# Fitting a minibinder to a RelE/StbE family toxin

The surface this binder covers has two parts: an exposed strand that offers backbone hydrogen bonds, and an adjoining helical face where hydrophobic side chains lie among charged ones. It belongs to an addiction module toxin of the RelE/StbE family from Ligilactobacillus salivarius.

Target sequence: MEEYKVIIGREYIQDYEDLELYLANSSMYESNRKKILDLIDRDLDRLKTSPYIGARLDSRISIPNDYRYLVSGDYLQFYKISNNVVKVYRLVYAKSDYLTTLRL

Starting binder, 90 residues: DNSGFVPLPVLRQIMHLFPLILQLSEAVADGDDERAGEVIEEIKSVRARTLSDLVAPERDEALSLIEELTDESFARARKILVEAFFKQNN

Predicted structure:
Amino acid sequence: MEEYKVIIGREYIQDYEDLELYLANSSMYESNRKKILDLIDRDLDRLKTSPYIGARLDSRISIPNDYRYLVSGDYLQFYKISNNVVKVYRLVYAKSDYLTTLRL
Amino acid sequence: DNSGFVPLPVLRQIMHLFPLILQLSEAVADGDDERAGEVIEEIKSVRARTLSDLVAPERDEALSLIEELTDESFARARKILVEAFFKQNN
Repeated sequence: MEEYKVIIGREYIQDYEDLELYLANSSMYESNRKKILDLIDRDLDRLKTSPYIGARLDSRISIPNDYRYLVSGDYLQFYKISNNVVKVYRLVYAKSDYLTTLRL
Repeated sequence: DNSGFVPLPVLRQIMHLFPLILQLSEAVADGDDERAGEVIEEIKSVRARTLSDLVAPERDEALSLIEELTDESFARARKILVEAFFKQNN
């Protein structure tokens, strides 16, 4: 079984911190906030062995690109695969203008 | 080129540290020295525990990146405090 090296971009880290700030300032119960973050973390782990489970973005838009994404509840995690390395770029709200965020 | 990317374990350290950095920022803003001291000790404890899961040669690169990312998280927390101060005075 092939294992992939998952590496995380600095913009993803900022996205994650922004999400944590947003959730901390919300009226949402703490247990529900934890479930959201735990789901995102679990889905990152899946990329170590099963990086092709994410959908291809080019199946949804006409702009050529190499992005794949995971759906983690209301959030999308955008990444690319190159050989045995998975680069995770952005964590975004699914209804956001994520094409602008990805610079597409 | 993998420039600007960190291993997944480094992200997880940041995930544990960022809430503590926010709590520290709030304690400092409130003038709560006792709470600030408690949070600082917890931050030290989290940092001490996390790096044992990395292996060389990635460990040395990760140590440098963790320090840099921790400094960035503190800078973001300080920026939040500064912005709140200016709103208060405008």

The binder's short strand, carrying Phe5 and Val6, pairs with the target's strand at Ile8. Binder helix 1 lays Leu8, Leu11, Met15 and Phe18 across the neighboring surface, while helix 3 forms salt bridges with target Arg10, Glu17 and Asp18.

All structures and outcomes here are computed rather than measured, so real binding may differ. Each round mutates the binder and compares it with the reference, meaning the best design so far.

## Round 1: L8Y and F18Y

Q: Is the pair L8Y and F18Y affinity-enhancing, affinity-reducing or affinity-neutral?

A: Strongly affinity-reducing, by prediction. In binder helix 1, Leu8 nestles against target Ile8 and Leu44, and binder Phe18 lies across target Glu17, Glu20 and Leu21. The mutant cannot be placed reliably on the target. Tyrosine may be too bulky at position 8, or its hydroxyl awkward to bury at either site. The starting design remains the reference.

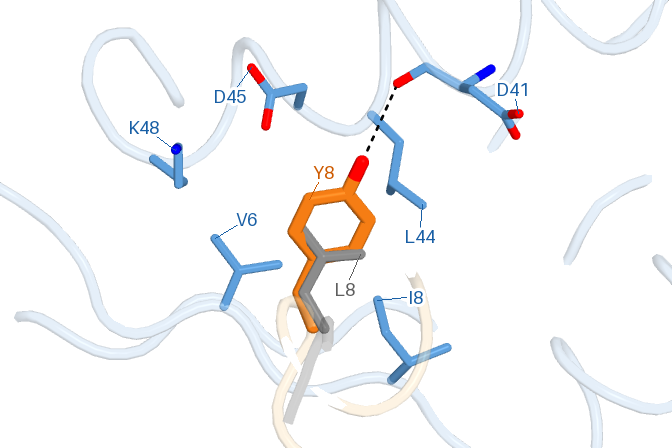
L8Y near target Val6, Ile8 and Leu44, with the old side chain gray, the new one orange and target residues blue. Only one of the repeated predictions is pictured each time, with dashes for its possible hydrogen bonds; some don't hold up in repeat predictions, and the text doesn't count them.

## Round 2: P19K and E72Y

Q: Do P19K and E72Y weaken the interaction?

A: No, the predicted interaction is essentially unaffected. In helix 1, the new lysine turns proline's contact with target Glu20 into a salt bridge. In helix 3, tyrosine gives up glutamate's bridge to target Arg10 and rests against target Gln14. Gains and losses may cancel, and neither mutation is kept.

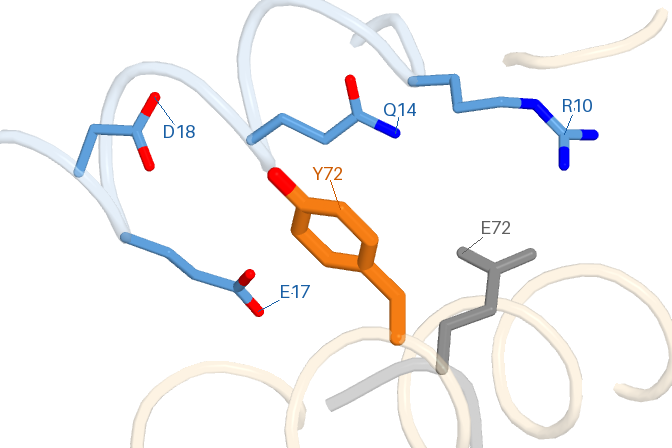
E72Y with target Arg10, Gln14, Glu17 and Asp18.

## Round 3: E68D

Q: True or false: relative to the reference, E68D would favor binding.

A: False; modelled binding is about the same, and the reference stands. Aspartate keeps the charge of this helix 3 residue but is shorter, and the salt bridge to target Arg10 disappears. New bridges from binder Glu26 to target Arg33 and binder Arg78 to target Glu17 may compensate.

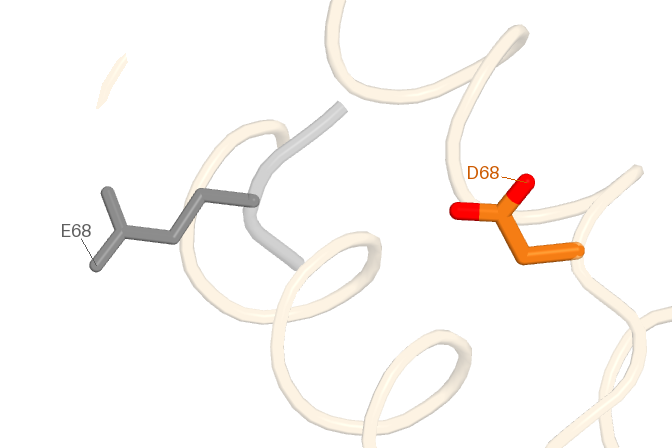
E68D, with the old binder laid onto the new pose.

## Round 4: L11I

Q: Is L11I something I'd regret ordering, binding-wise?

A: Probably; predicted binding gets worse. Binder Leu11, in helix 1, touches target Ile8 and Tyr12, whereas isoleucine touches Ile8 and Ile13. Farther along, binder Met15, Pro19 and Leu22 lose contacts, suggesting that the altered shape changes how the helix sits. Leucine stays.

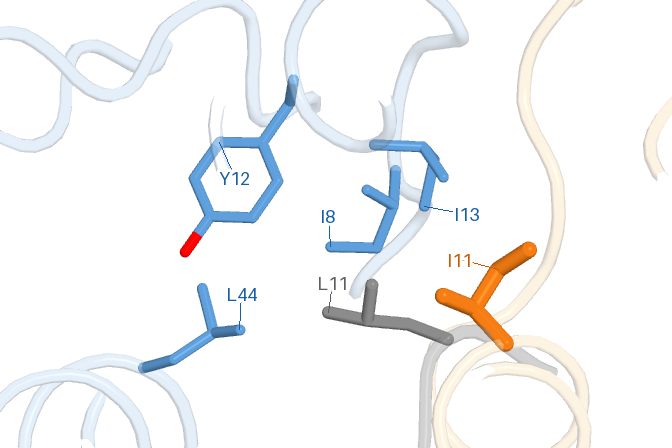
L11I among target Ile8, Tyr12, Ile13 and Leu44.

## Round 5: V6M and L65F

Q: Would a variant with V6M and L65F outcompete the reference for the target?

A: No, it is expected to lose. Binder position 6 keeps its backbone hydrogen bond to target Ile8. In helix 3, binder Leu65 only grazes target Arg10, while phenylalanine settles against Arg10 and Ile13. These contacts do not explain the decline, and both mutations are dropped.

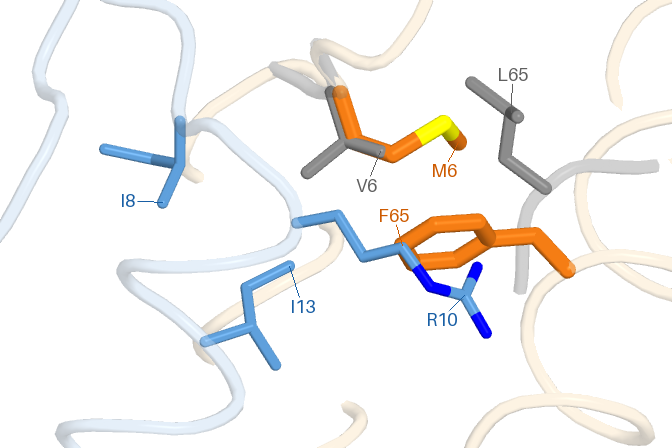
V6M and L65F with target Ile8, Arg10 and Ile13.

## Round 6: N2F and M15L

Q: Would N2F with M15L be a step backward?

A: Yes, computed binding worsens. Asn2, in the binder's opening loop, touches target Ile7 and hydrogen-bonds to target Lys87. Phenylalanine does neither, and binder Asp1 also lets go of that lysine. In helix 1, leucine keeps methionine's contact with target Tyr16 but misses Asp41. Either mutation could be responsible, and neither is kept.

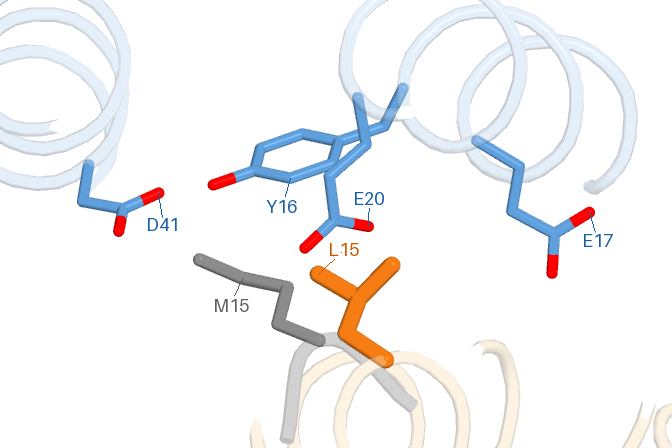
M15L with target Tyr16, Glu17, Glu20 and Asp41.

## Round 7: F5H and F18V

Q: Do F5H and F18V together count as affinity-enhancing, affinity-reducing or affinity-neutral?

A: Sharply affinity-reducing in the model, which finds no trustworthy arrangement for the complex. Binder Phe5 normally covers target Ile7, Ile8, Gly9, Lys87 and Tyr89. Histidine is smaller and more polar, while valine at binder position 18 has much less reach than phenylalanine. Lost hydrophobic coverage at either site is a plausible cause, and both phenylalanines stay.

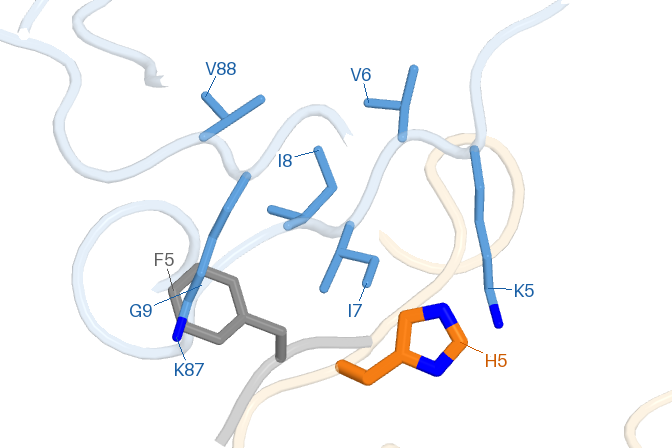
F5H beside target Ile7, Ile8, Gly9 and Lys87.

## Round 8: R12N and E68Q

Q: Do R12N and E68Q loosen the binder's hold on the target?

A: Yes, they weaken the predicted interaction. Binder Arg12, in helix 1, bridges to target Asp41 and Asp45, though it also sits near the like-charged Lys48. Short, neutral asparagine makes no lasting contact. Binder Gln68 holds target Arg10 by a hydrogen bond in place of a salt bridge. Since round 3 tolerates losing that bridge, R12N is the likelier cause. The pair is discarded.

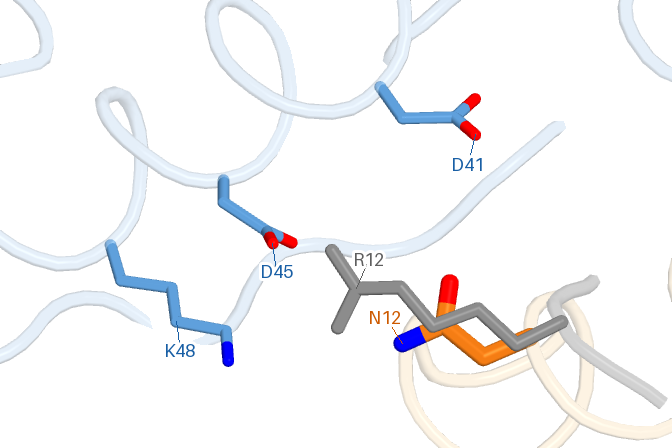
R12N with target Asp41, Asp45 and Lys48.

## Round 9: L8F and L65W

Q: True or false: L8F with L65W would favor binding over the reference.

A: False; the pair is predicted to disfavor binding heavily and is dropped. There is no dependable bound structure to inspect. As in round 1, a ring replaces binder Leu8, hinting that the space by target Ile8 and Leu44 cannot take one. The bulky tryptophan in helix 3 could also contribute.

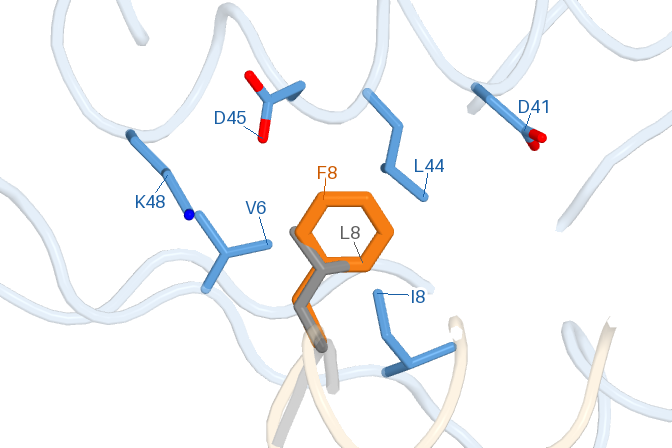
L8F near target Val6, Ile8, Leu44 and Lys48.

## Round 10: F5M and L8M

Q: Would I regret ordering F5M with L8M?

A: Not really; expected binding is about unchanged. Binder Met5 covers the same target residues as phenylalanine. Binder Met8 loses the backbone hydrogen bond to target Val6 but touches Val6 and Lys48 alongside Ile8 and Leu44. Flexible, hydrophobic methionine seems able to adapt to both sites, but without a gain the reference stays.

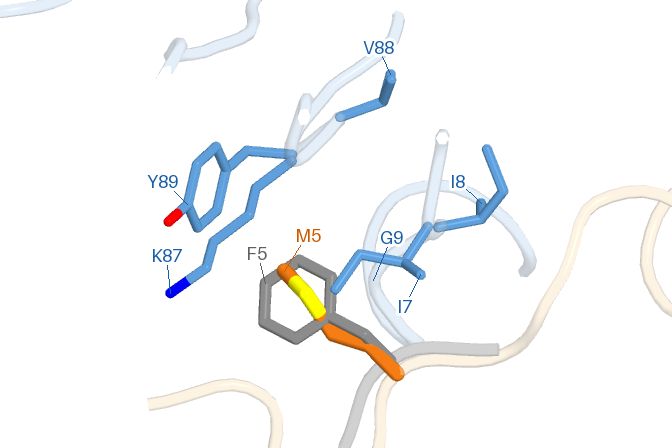
F5M with target Ile7, Gly9, Lys87 and Tyr89.

## Round 11: M15F

Q: Would the M15F variant outcompete the reference?

A: No, the prediction has it losing. The ring keeps methionine's contact with target Tyr16 but not Asp41. Binder Leu11 also parts from target Tyr12, and binder Pro19 from target Glu20. A rigid side chain may unsettle its helix 1 neighbors, and methionine is retained.

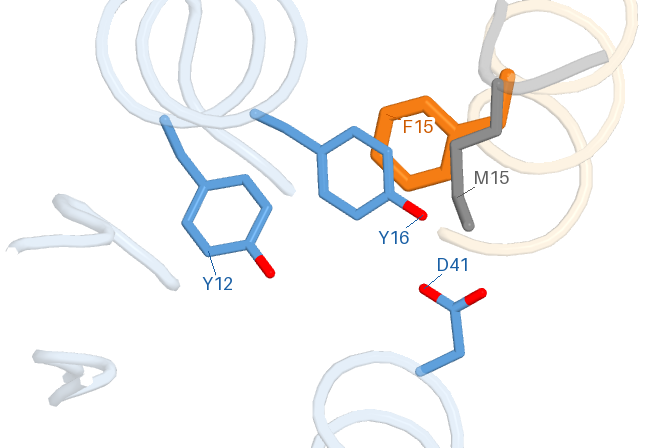
M15F with target Tyr12, Tyr16 and Asp41.

## Round 12: F18H and L22I

Q: Would F18H and L22I set this binder back?

A: Yes, modelled binding worsens. Both original helix 1 residues lean on target Leu21, and neither replacement does, though histidine still meets target Glu17 and Glu20. Binder helix 3 also loses polar links to target Arg10 and Glu17. The cost may be spread across both helices, and the pair is set aside.

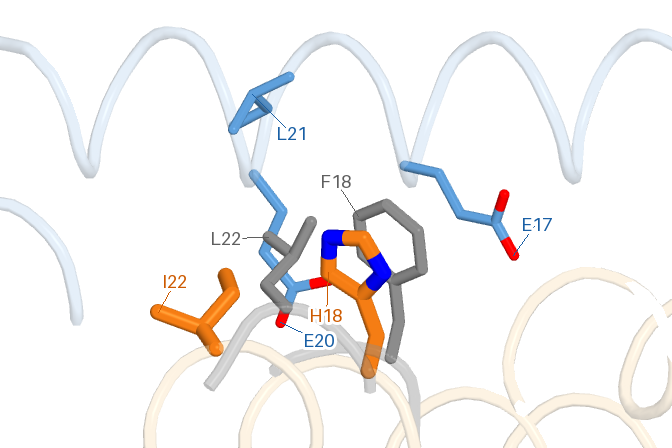
F18H and L22I with target Glu17, Glu20 and Leu21.

## Round 13: M15H

Q: Which describes M15H: affinity-enhancing, affinity-reducing or affinity-neutral?

A: Affinity-reducing, as computed, so it is not kept. Like leucine and phenylalanine, histidine touches target Tyr16 and misses Asp41. Yet that Asp41 contact also vanishes in the neutral rounds 2 and 3. A better inference is that this site prefers methionine's slim, unbranched shape, which all three replacements lack.

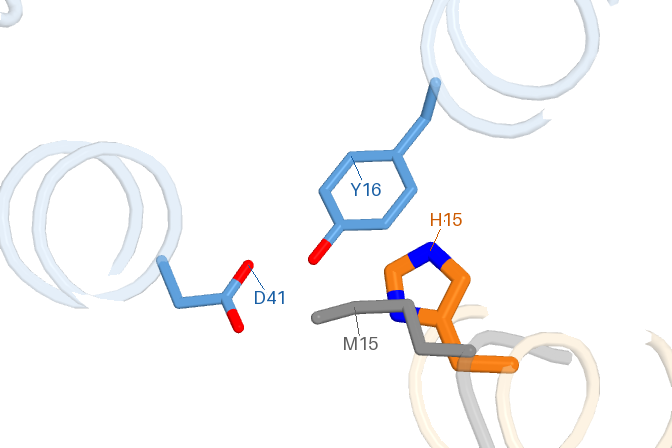
M15H with target Tyr16 and Asp41.

## Round 14: L22V and R76L

Q: Do L22V and R76L weaken the interaction?

A: Yes, it is predicted to weaken. The shorter valine no longer reaches target Leu21. In helix 3, leucine trades arginine's salt bridges with target Glu17 and Asp18 for contact with that same Leu21, which binder Ile80 now leaves. The new hydrophobic contact apparently cannot cover the losses, and the starting design is still the reference.

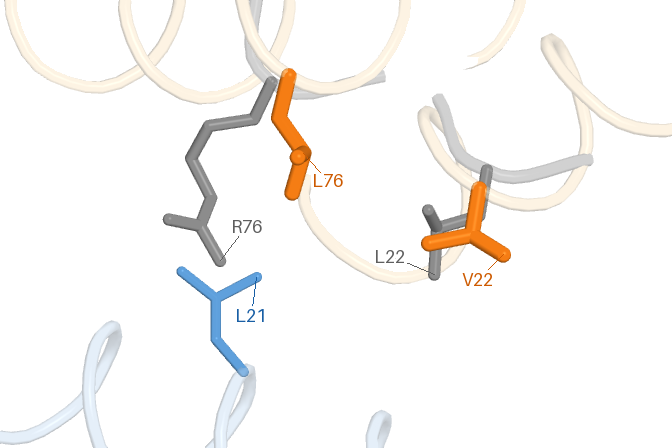
R76L and L22V around target Leu21, with the old binder laid onto the new pose.

## Round 15: R76K

Q: True or false: relative to the reference, R76K would favor binding.

A: True, according to the prediction, and this variant becomes the reference. Lysine keeps the positive charge but drops the bridges to target Glu17 and Asp18, making no persistent contact of its own.

Elsewhere, binder Ile14 meets target Ile13, and binder Phe86 meets target Arg10 and Ile13, while binder Phe18, Leu22 and Glu68 lose contacts. The benefit may come from this wider resettling, since the lysine's own contacts do not explain it.

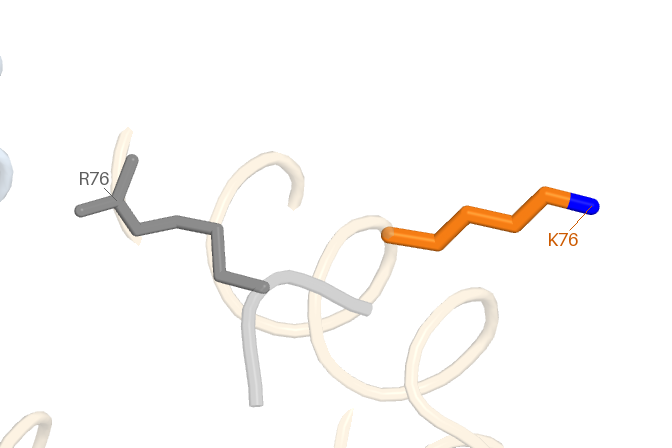
R76K, with the old binder laid onto the new pose.

## Round 16: V6L and S73Q

Q: Is V6L with S73Q an order I'd regret?

A: Probably; predicted binding gets far worse, and no credible complex emerges. In the reference, binder Val6 hydrogen-bonds through its backbone to target Ile8, while binder Ser73 in helix 3 has no stable target partner. Both replacements are larger, but the contacts cannot say which matters. The pair is rejected.

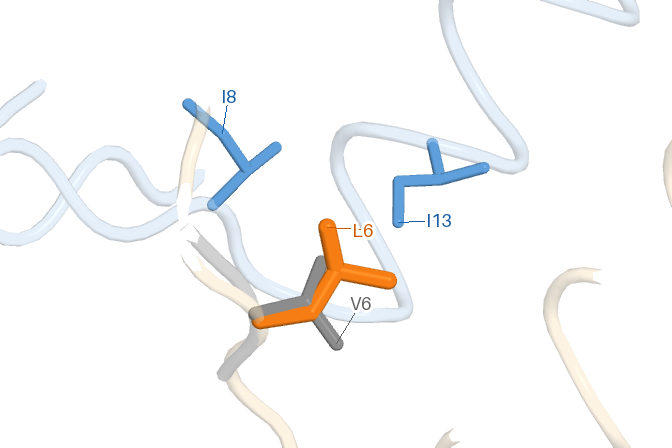
V6L with target Ile8 and Ile13.

## Round 17: L69I and S73Q

Q: Would a variant with L69I and S73Q outcompete the reference?

A: No, it is expected to lose by a wide margin. Neither helix 3 position engages the target consistently in the reference. Now binder Ile69 touches target Ile13 and binder Gln73 hydrogen-bonds to target Glu17, while binder Phe86 leaves target Arg10 and Ile13. S73Q is shared with the previous round's large drop, which makes it a suspect, though it is not tested alone. The reference holds.

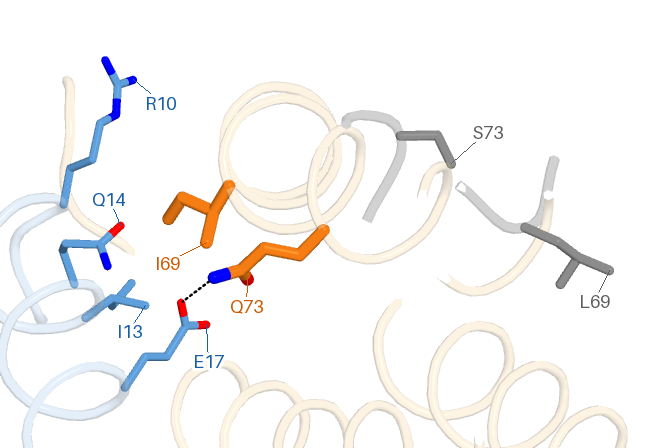
L69I and S73Q with target Arg10, Ile13, Gln14 and Glu17, with the old binder laid onto the new pose.

## Round 18: V6L and L11V

Q: Would V6L with L11V be a step backward?

A: No, it is a predicted step forward, and both join R76K in the reference. Binder Leu6 preserves the backbone bond to target Ile8. Binder Val11 touches target Ile8 and Ile13, where leucine touched Ile8 and Tyr12. Binder Met15 gains target Tyr12 and Ile13, and binder Arg12 swaps its salt bridge with target Asp41 for a hydrogen bond to that residue's backbone.

Isoleucine at position 11 has the same partners as valine yet fares worse in round 4, so reaching target Ile13 is not enough. Perhaps valine's smaller size complements the larger residue at position 6, but neither mutation can be credited alone.

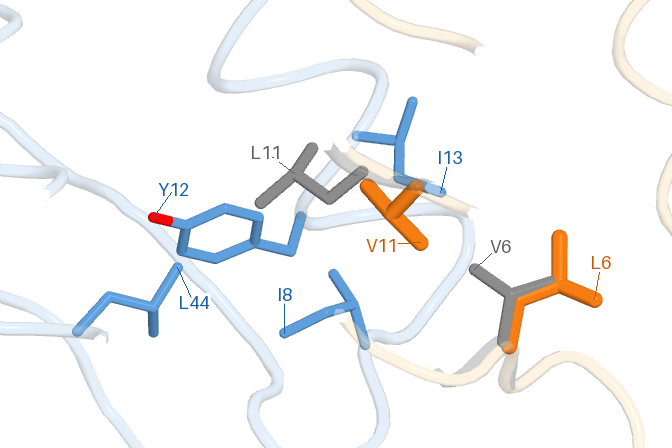
L11V and V6L among target Ile8, Tyr12, Ile13 and Leu44.

## Round 19: E68P

Q: Is E68P affinity-enhancing, affinity-reducing or affinity-neutral?

A: Strongly affinity-reducing in the prediction, so it is not kept. Binder Glu68 bridges to target Arg10 again in the current reference. Proline removes that link, binder Ser64 loses its hydrogen bond to the same arginine, and the binder shifts, forming other salt bridges. Because E68D loses the bridge at no evident cost, proline's tendency to disrupt a helix is the likelier explanation.

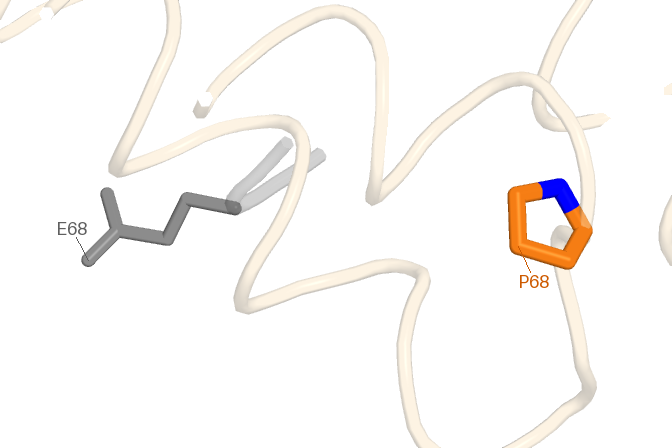
E68P, with the old binder laid onto the new pose.

## What this target wants from a binder

The best design comes from round 18. It carries V6L, L11V and R76K and is predicted to bind far better than the start, with a confidently modelled interface.

Final sequence: DNSGFLPLPVVRQIMHLFPLILQLSEAVADGDDERAGEVIEEIKSVRARTLSDLVAPERDEALSLIEELTDESFAKARKILVEAFFKQNN

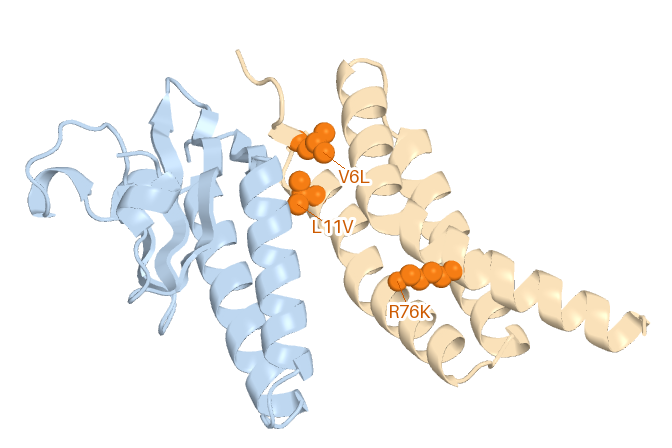
The whole final complex, with the target pale blue, the binder pale orange and side chains that differ from the start as orange spheres.

The predictions favor a binder that pairs with the target's exposed backbone, here through binder Gly4, Leu6 and Leu8, with binder Asp1 and Asn2 hydrogen-bonding to target Lys87. Binder position 5 suits a sizeable hydrophobic side chain over target Ile7 and Tyr89, and position 8 a nonaromatic one beside target Leu44. Methionine at both is tolerated.

Along binder helix 1, they favor Val11 in combination with Leu6, arginine at 12 facing target Asp41 and Asp45, flexible methionine at 15 against target Tyr12, Ile13 and Tyr16, and phenylalanine at 18. Binder helix 3 surrounds target Arg10 with acidic Glu61 and Glu68, polar Ser64 and hydrophobic Leu65. Lysine is preferred to arginine at binder position 76, apparently for indirect reasons.

The clearest things to avoid in the binder are rings at 15, isoleucine at 11 and proline at 68, each unfavorable on its own. Paired mutations also cast doubt on rings at 8 or 65, glutamine at 73, and replacing Arg12 or Phe18. Overall, the predictions favor modest changes in side-chain shape that preserve the strand pairing and leave the helices intact.